The target was a helix-turn-helix transcriptional regulator from Vibrio breoganii.

Target sequence: MYVSIDTVAQQIDSSTPTIYRWIDNGTFISPIQFPGRTVRFDSNELDTYFEGLKEGRDVTELVRGIISARSSSTVDKG

Starting nanobody (VHH), numbered sequentially along the chain: EVQLVESGGGLVQAGGSLRLSCVASGIPISEIPMAWYRQPPGNERDWVATIVGSVTAIADSVKGRFTVSRDNAKNTLYLQMNSLEPEDTATYYCWDIDNRIWGQGTLVTVSS

Co-folded model of the target and the binder:
């Protein structure tokens, strides 16, 4: 399932500008690009992010791992 | 310039409570993903708690005894520590995850 940044901000009591800052700093996962200048978050990746937080994982490494998995899971070395 | 200053540590009897404070300056604390860590004497720094927006996480070793929260009006992160045990003796640090800044730490000593 795919959700907007506004939906994510509401769910965690944050704001869209704050989430963009976290994305820029590598402390939140980046959204996925869709056609028509649309961006969305994968709810499975959001679940992985928050579960990783609850396990005490390093946030920067958690984010990097989630983003890296996008390339590996689609076409590994294509 | 972002700075973090911890306070509230001290000597407390086992079973007692303390509330640690971490005052942030330079950025609103509501916009900072933050964590608490502790370093027992002679040991490595251990994760205690994280807060990202409204989402909180607590280490299993202290779950049910420690709570993380913040007061946006005072720009302060709190760690409420209840039912303290001698094993909780450590220097406690707050950590700004986004800017990668540590505070100076505050010592908590729990005596039997």

All structures and outcomes described here were computed predictions, and no binding was measured.

## Mutant 1: V55M and D98W

In the starting nanobody, the initial reference, CDR2 residue Val55 lay against target Ile12 and Phe50. Asp98 in CDR3 contacted target Trp22, Asn25 and Thr27, hydrogen bonding to the last two. The pair of changes was predicted to destabilize the complex greatly. Met55 kept the valine's partners, whereas Trp98 rested on target Arg21, Trp22 and Asn25 without either hydrogen bond. Nanobody Arg100 also lost its bonds to the target, suggesting that the bulky indole disturbed a polar network.

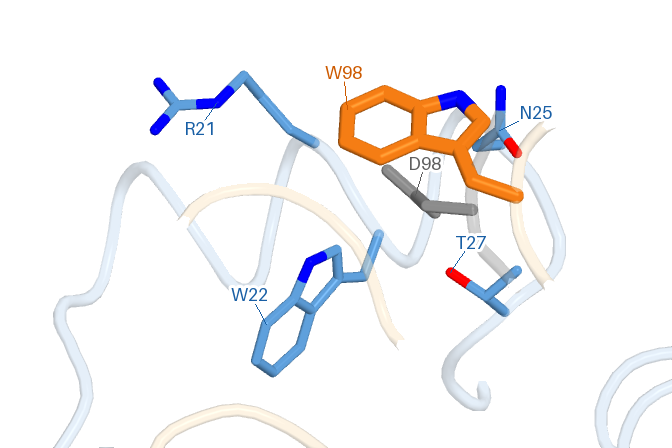
D98W is shown near target Arg21, Trp22, Asn25 and Thr27, with the old side chain gray, the new one orange and target residues blue. The close-ups each come from a single predicted structure, whose polar contacts are dashed; the description keeps to bonds found in a majority of the models.

## Mutant 2: S54P and R100A

Ser54 in CDR2 touched target Asp13 and formed two hydrogen bonds with the Ile12 backbone, one from its own main chain. Arg100 in CDR3 bonded to target Thr60 and the Asn25 backbone. The modelled interface deteriorated sharply, and no reliable pose emerged. Proline lacks an amide hydrogen and alanine a polar side chain, so either could have removed an anchor.

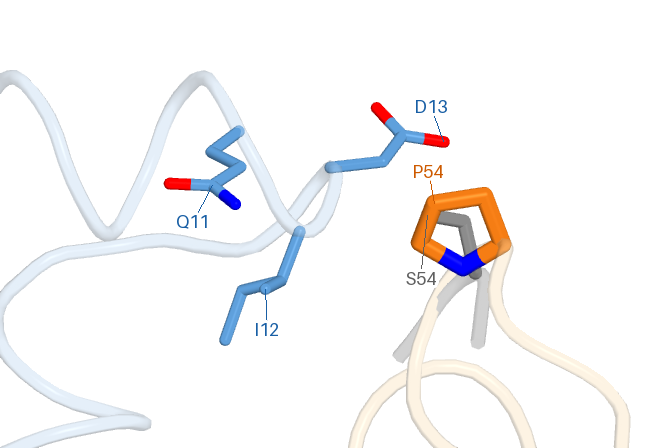
S54P is shown beside target Gln11, Ile12 and Asp13.

## Mutant 3: T50A and R100F

Thr50 in CDR2 had no consistent target contact, while Arg100 supplied its bonds to target Asn25 and Thr60. This mutant was predicted to bind much more weakly and could not be placed with confidence. Phenylalanine cannot donate arginine's hydrogen bonds, although an effect of Ala50 on the nanobody's own structure remained possible.

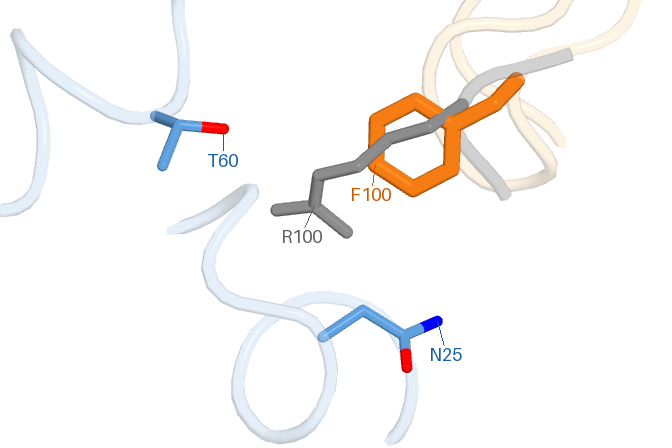
R100F is shown with target Asn25 and Thr60.

## Mutant 4: S54N and D98S

These changes replaced the serine bonded to target Ile12 and the aspartate bonded to target Asn25 and Thr27. Together they were computed to be unfavorable. Asn54 preserved the main-chain bond and contacted Ile12 and Asp13. Ser98 still bonded to Thr27, but lost the Asn25 bond and the Trp22 contact, and nanobody Arg100 released the Asn25 backbone. The thinner contacts around position 98 offered a plausible explanation.

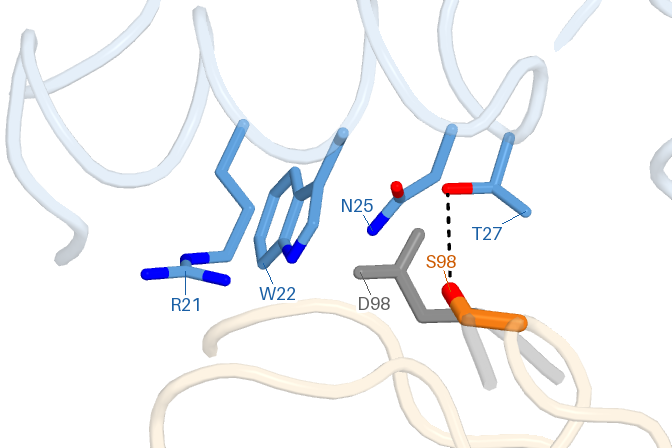
D98S is shown among target Arg21, Trp22, Asn25 and Thr27.

## Mutant 5: I58Y and D98N

Ile58 in CDR2 made no persistent contact, and Asp98 lay against target Trp22, Asn25 and Thr27. The combination was expected to hurt. Tyr58 only grazed target Lys54. Asn98 touched Asn25 and retained the Thr27 bond, but neither it nor nanobody Arg100 bonded to Asn25. The cost could have come from those losses or from the tyrosine.

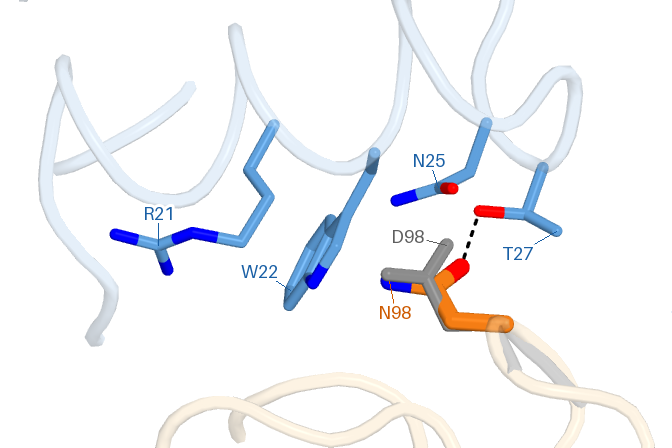
D98N is shown against target Arg21, Trp22, Asn25 and Thr27.

## Mutant 6: S54H and D98Y

Aromatic rings replaced Ser54, at target Ile12 and Asp13, and Asp98, at target Trp22, Asn25 and Thr27. Weaker binding was predicted. His54 kept the serine's interactions and added a bond to the target Gln11 backbone, while framework Trp47 gained contact with target Lys54. Tyr98 lay on Arg21, Trp22 and Asn25 and made a backbone bond with Asn25, but lost Thr27, which may have outweighed the gains.

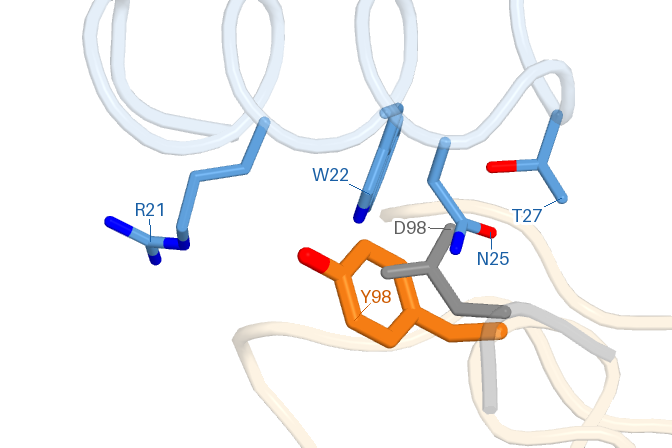
D98Y is shown near target Arg21, Trp22, Asn25 and Thr27.

## Mutant 7: S54V and A57D

Ser54 bonded to the target Ile12 backbone, and nearby Ala57 rested against target Lys54. The changes were computed to be highly unfavorable, leaving the binding pose uncertain. Valine has no hydroxyl for hydrogen bonding, and aspartate may have been too large or too costly to desolvate, despite the neighboring lysine.

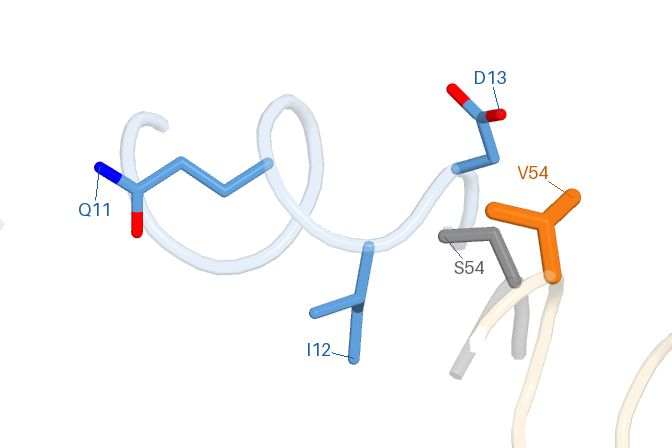
S54V is overlaid on the reference pose beside target Gln11, Ile12 and Asp13.

## Mutant 8: E31M and G53E

Glu31 in CDR1 formed a salt bridge with target Arg21 and a backbone hydrogen bond with Trp22. Gly53 in CDR2 lightly brushed target Ile12 and Trp22. A large destabilization of the complex was predicted, with no dependable pose. Methionine could not maintain the salt bridge, and Glu53 probably placed a charge in a confined, largely nonpolar space.

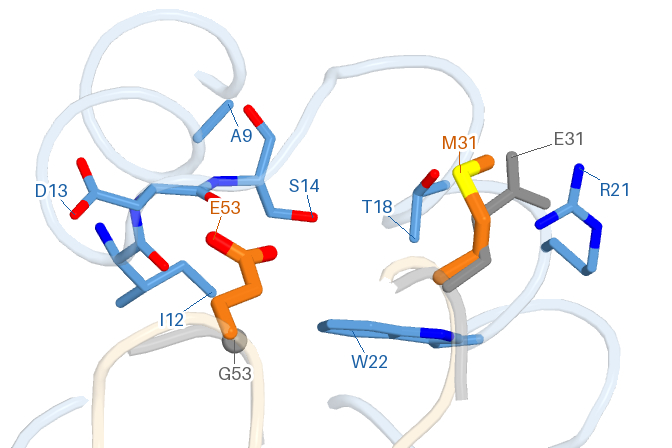
E31M and G53E are overlaid on the reference pose near target Ile12, Asp13, Arg21 and Trp22.

## Mutant 9: E31S and V55T

Glu31 paired with target Arg21, and Val55 sat against target Ile12 and Phe50. The modelled interface deteriorated severely, and the nanobody's position was unresolved. Serine removed the charge, while threonine, though shaped like valine, presented a hydroxyl to a hydrophobic patch. Either could have accounted for the result.

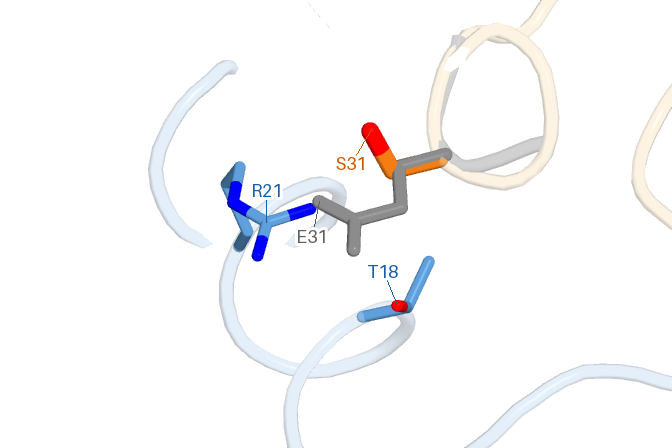
E31S is shown with target Thr18 and Arg21.

## Mutant 10: V55I and A57G

Val55 touched target Ile12 and Phe50, and Ala57 touched target Lys54. The mutant was predicted to bind more tightly and became the reference. Ile55 kept both partners and also reached Lys54, while Gly57 only skimmed target Leu53 and Lys54. The extra carbon of isoleucine may have filled the patch better while preserving valine's branching, and glycine may have let the loop settle closer.

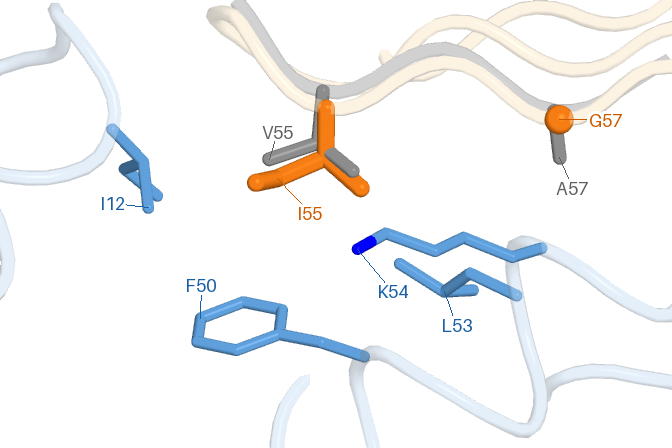
V55I and A57G are shown with target Ile12, Phe50, Leu53 and Lys54.

## Mutant 11: G57R and I97R

Gly57 lay at the edge of target Leu53 and Lys54, and Ile97 in CDR3 rested on target Val59. Introducing both arginines was expected to hurt considerably, and no credible pose was found. Arg57 would bring bulk and positive charge next to a lysine, while Arg97 would put a charge at a hydrophobic contact.

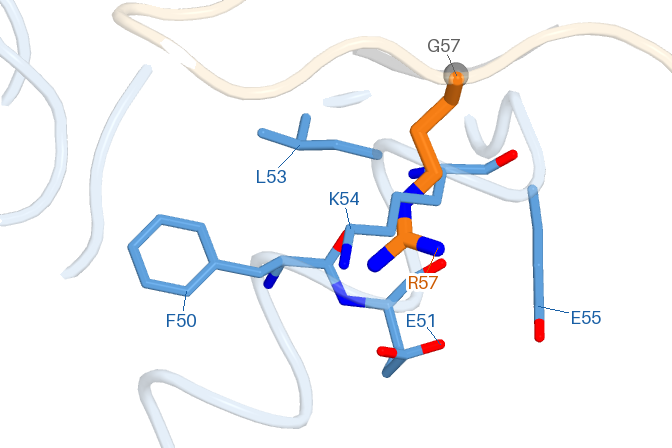
G57R is overlaid on the reference pose near target Phe50, Glu51, Leu53, Lys54 and Glu55.

## Mutant 12: S54N and T56I

In the reference, Ser54 contacted target Ile12 and bonded to its backbone, while Thr56 in CDR2 scarcely reached target Lys54. The modelled interface improved, and both changes were carried forward. Asn54 kept the main-chain bond to Ile12, bonded to the target Gln11 backbone and touched Asp13. Ile56 remained peripheral, but neighboring Ile55 gained target Leu53, so the loop may have seated better. S54N had also appeared in mutant 4, suggesting that its value depended on context or that D98S had masked it.

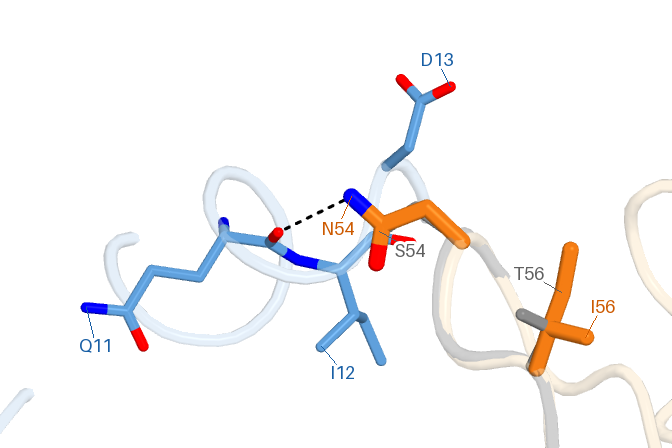
S54N and T56I are shown with target Gln11, Ile12 and Asp13.

## Mutant 13: N54Y and D98S

Asn54 engaged target Gln11, Ile12 and Asp13. Asp98 now formed a salt bridge with target Arg21, besides its interactions with Trp22, Asn25 and Thr27. Much weaker binding was predicted. Tyr54 retained only the Asp13 contact and Ser98 only the Thr27 bond, and nanobody Glu31 lost a backbone bond with Arg21. Polar anchors had apparently loosened in all three CDRs.

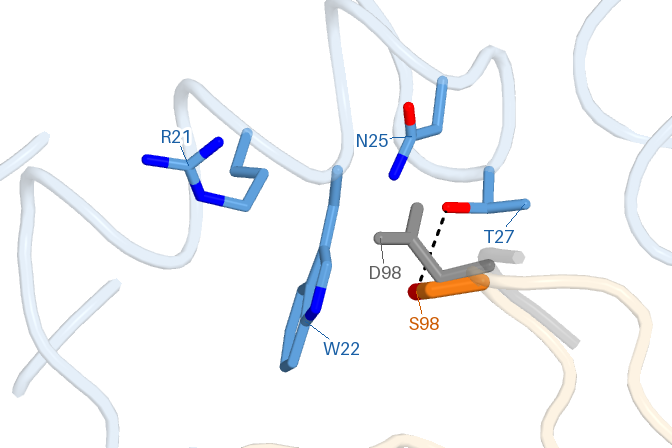
D98S is shown beside target Arg21, Trp22, Asn25 and Thr27.

## Mutant 14: G53Y and D98E

Gly53 made slight contact with target Ile12, Asp13 and Trp22, while Asp98 spanned target Arg21, Trp22, Asn25 and Thr27. These changes were predicted to destabilize the complex strongly. Tyr53 contacted target Ile12, Ser14, Thr18 and Trp22 and bonded to Ser14, but adjacent Asn54 lost its Ile12 main-chain bond and Asp13 contact. Glu98 kept the salt bridge and Asn25 bond, yet both it and nanobody Pro33 lost Thr27. The larger side chains probably displaced their neighbors.

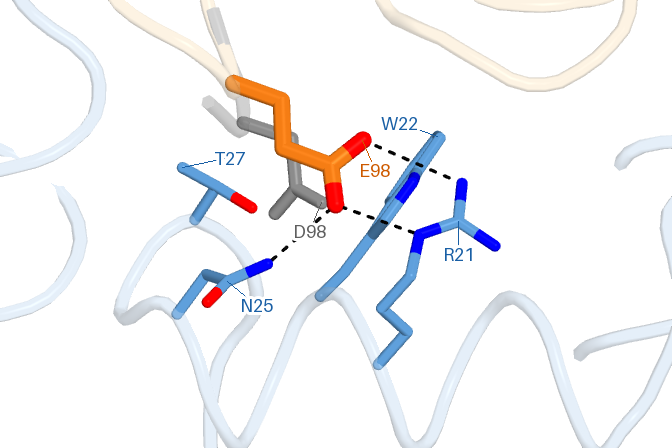
D98E is shown among target Arg21, Trp22, Asn25 and Thr27.

## Mutant 15: I55Y and R100Q

Ile55 nestled among target Ile12, Phe50, Leu53 and Lys54, and Arg100 bonded to target Asn25 and Thr60. The pair was computed to be very unfavorable. Tyr55 held only Phe50 and Lys54, Gln100 found no stable partner, and nanobody Pro33 and Asp98 stopped packing against target Thr27. The ring may have fitted the patch poorly, and glutamine may have been too short to replace arginine.

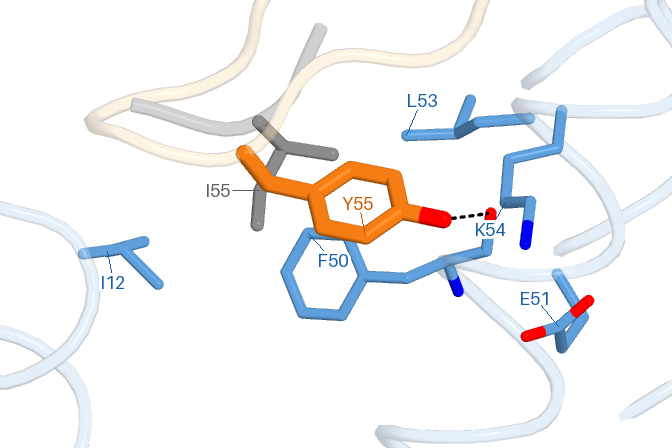
I55Y is shown with target Ile12, Phe50, Glu51, Leu53 and Lys54.

## Mutant 16: I27S and I55W

Ile27 in CDR1 had marginal contact with target Arg21, whereas Ile55 occupied the patch around target Ile12 and Phe50. The modelled interface deteriorated greatly, without a trustworthy pose. Tryptophan, like tyrosine, was probably too bulky here, although Ser27 might also have weakened the internal packing of CDR1.

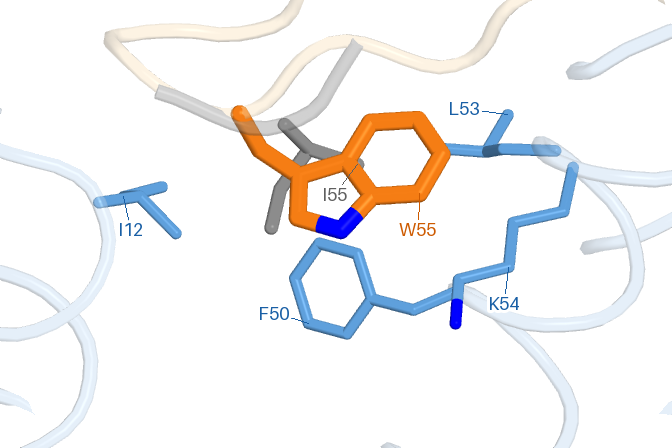
I55W is shown against target Ile12, Phe50, Leu53 and Lys54.

## Mutant 17: E31N and G57N

Glu31 made its salt bridge with target Arg21 and backbone bonds with Arg21 and Trp22, while Gly57 bordered target Leu53 and Lys54. The two asparagines were expected to hurt substantially, and the pose was again undetermined. This was consistent with a need for negative charge at position 31, little room at position 57, or both.

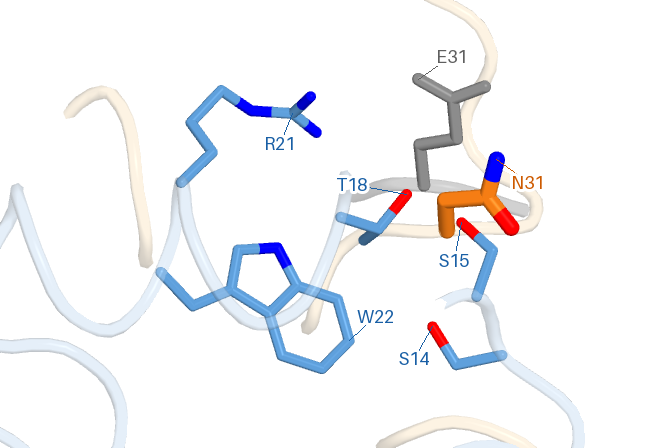
E31N is overlaid on the reference pose near target Ser14, Ser15, Thr18, Arg21 and Trp22.

## Mutant 18: P33M and D98N

Pro33 in CDR1 rested on target Trp22 and Thr27. Asp98 touched both, paired with target Arg21 and bonded to Asn25 and Thr27. The changes were predicted to stabilize the complex and were retained. Met33 kept the proline's partners and extended to target Phe28. Asn98 held the Thr27 bond and a backbone bond with Asn25 but gave up the salt bridge. Nanobody Glu31 and Arg100 lost their backbone bonds with Arg21 and Asn25, respectively. Methionine's added nonpolar contact may have outweighed these losses, though neither change was tested alone.

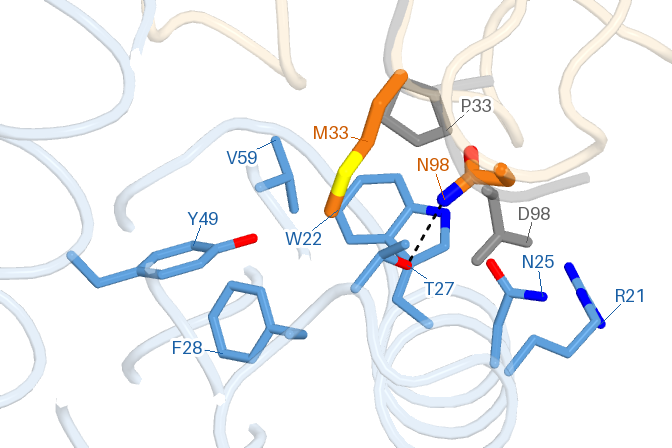
P33M and D98N are shown with target Arg21, Trp22, Asn25, Thr27 and Phe28.

## Final design and target preferences

Mutant 18 was the best design overall, carrying P33M, S54N, V55I, T56I, A57G and D98N. It was predicted to bind far more tightly than the starting nanobody, with a confidently modelled interface.

Final sequence: EVQLVESGGGLVQAGGSLRLSCVASGIPISEIMMAWYRQPPGNERDWVATIVGNIIGIADSVKGRFTVSRDNAKNTLYLQMNSLEPEDTATYYCWDINNRIWGQGTLVTVSS

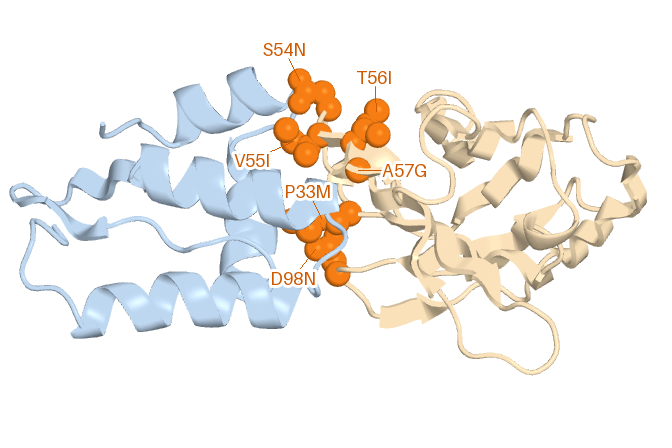
The final complex is shown with the target pale blue, the nanobody pale orange and side chains that differ from the start as orange spheres.

Because all changes came in pairs, individual preferences remained inferences. The predictions favored medium-sized, nonaromatic hydrophobic residues at the main nonpolar contacts: Met33 on target Trp22, Thr27 and Phe28, Val52 on Trp22 and Leu53, Ile55 among Ile12, Phe50, Leu53 and Lys54, and Ile97 on Val59. Framework Trp47 added contact with target Glu55 and Gly56.

Around these, the models favored an acidic Glu31 facing target Arg21, a compact polar Asn54 along the Gln11 and Ile12 backbone, asparagine or aspartate at position 98 bonding to Asn25 and Thr27, and Arg100 reaching Thr60. They disfavored mutants that removed the charge of Glu31 or Arg100, enlarged Gly53, went beyond alanine in size at position 57, or placed aromatic rings at positions 54, 55 or 98. Added contacts generally appeared worthwhile when the main-chain bond to target Ile12 and the hydrogen bond to target Thr27 survived.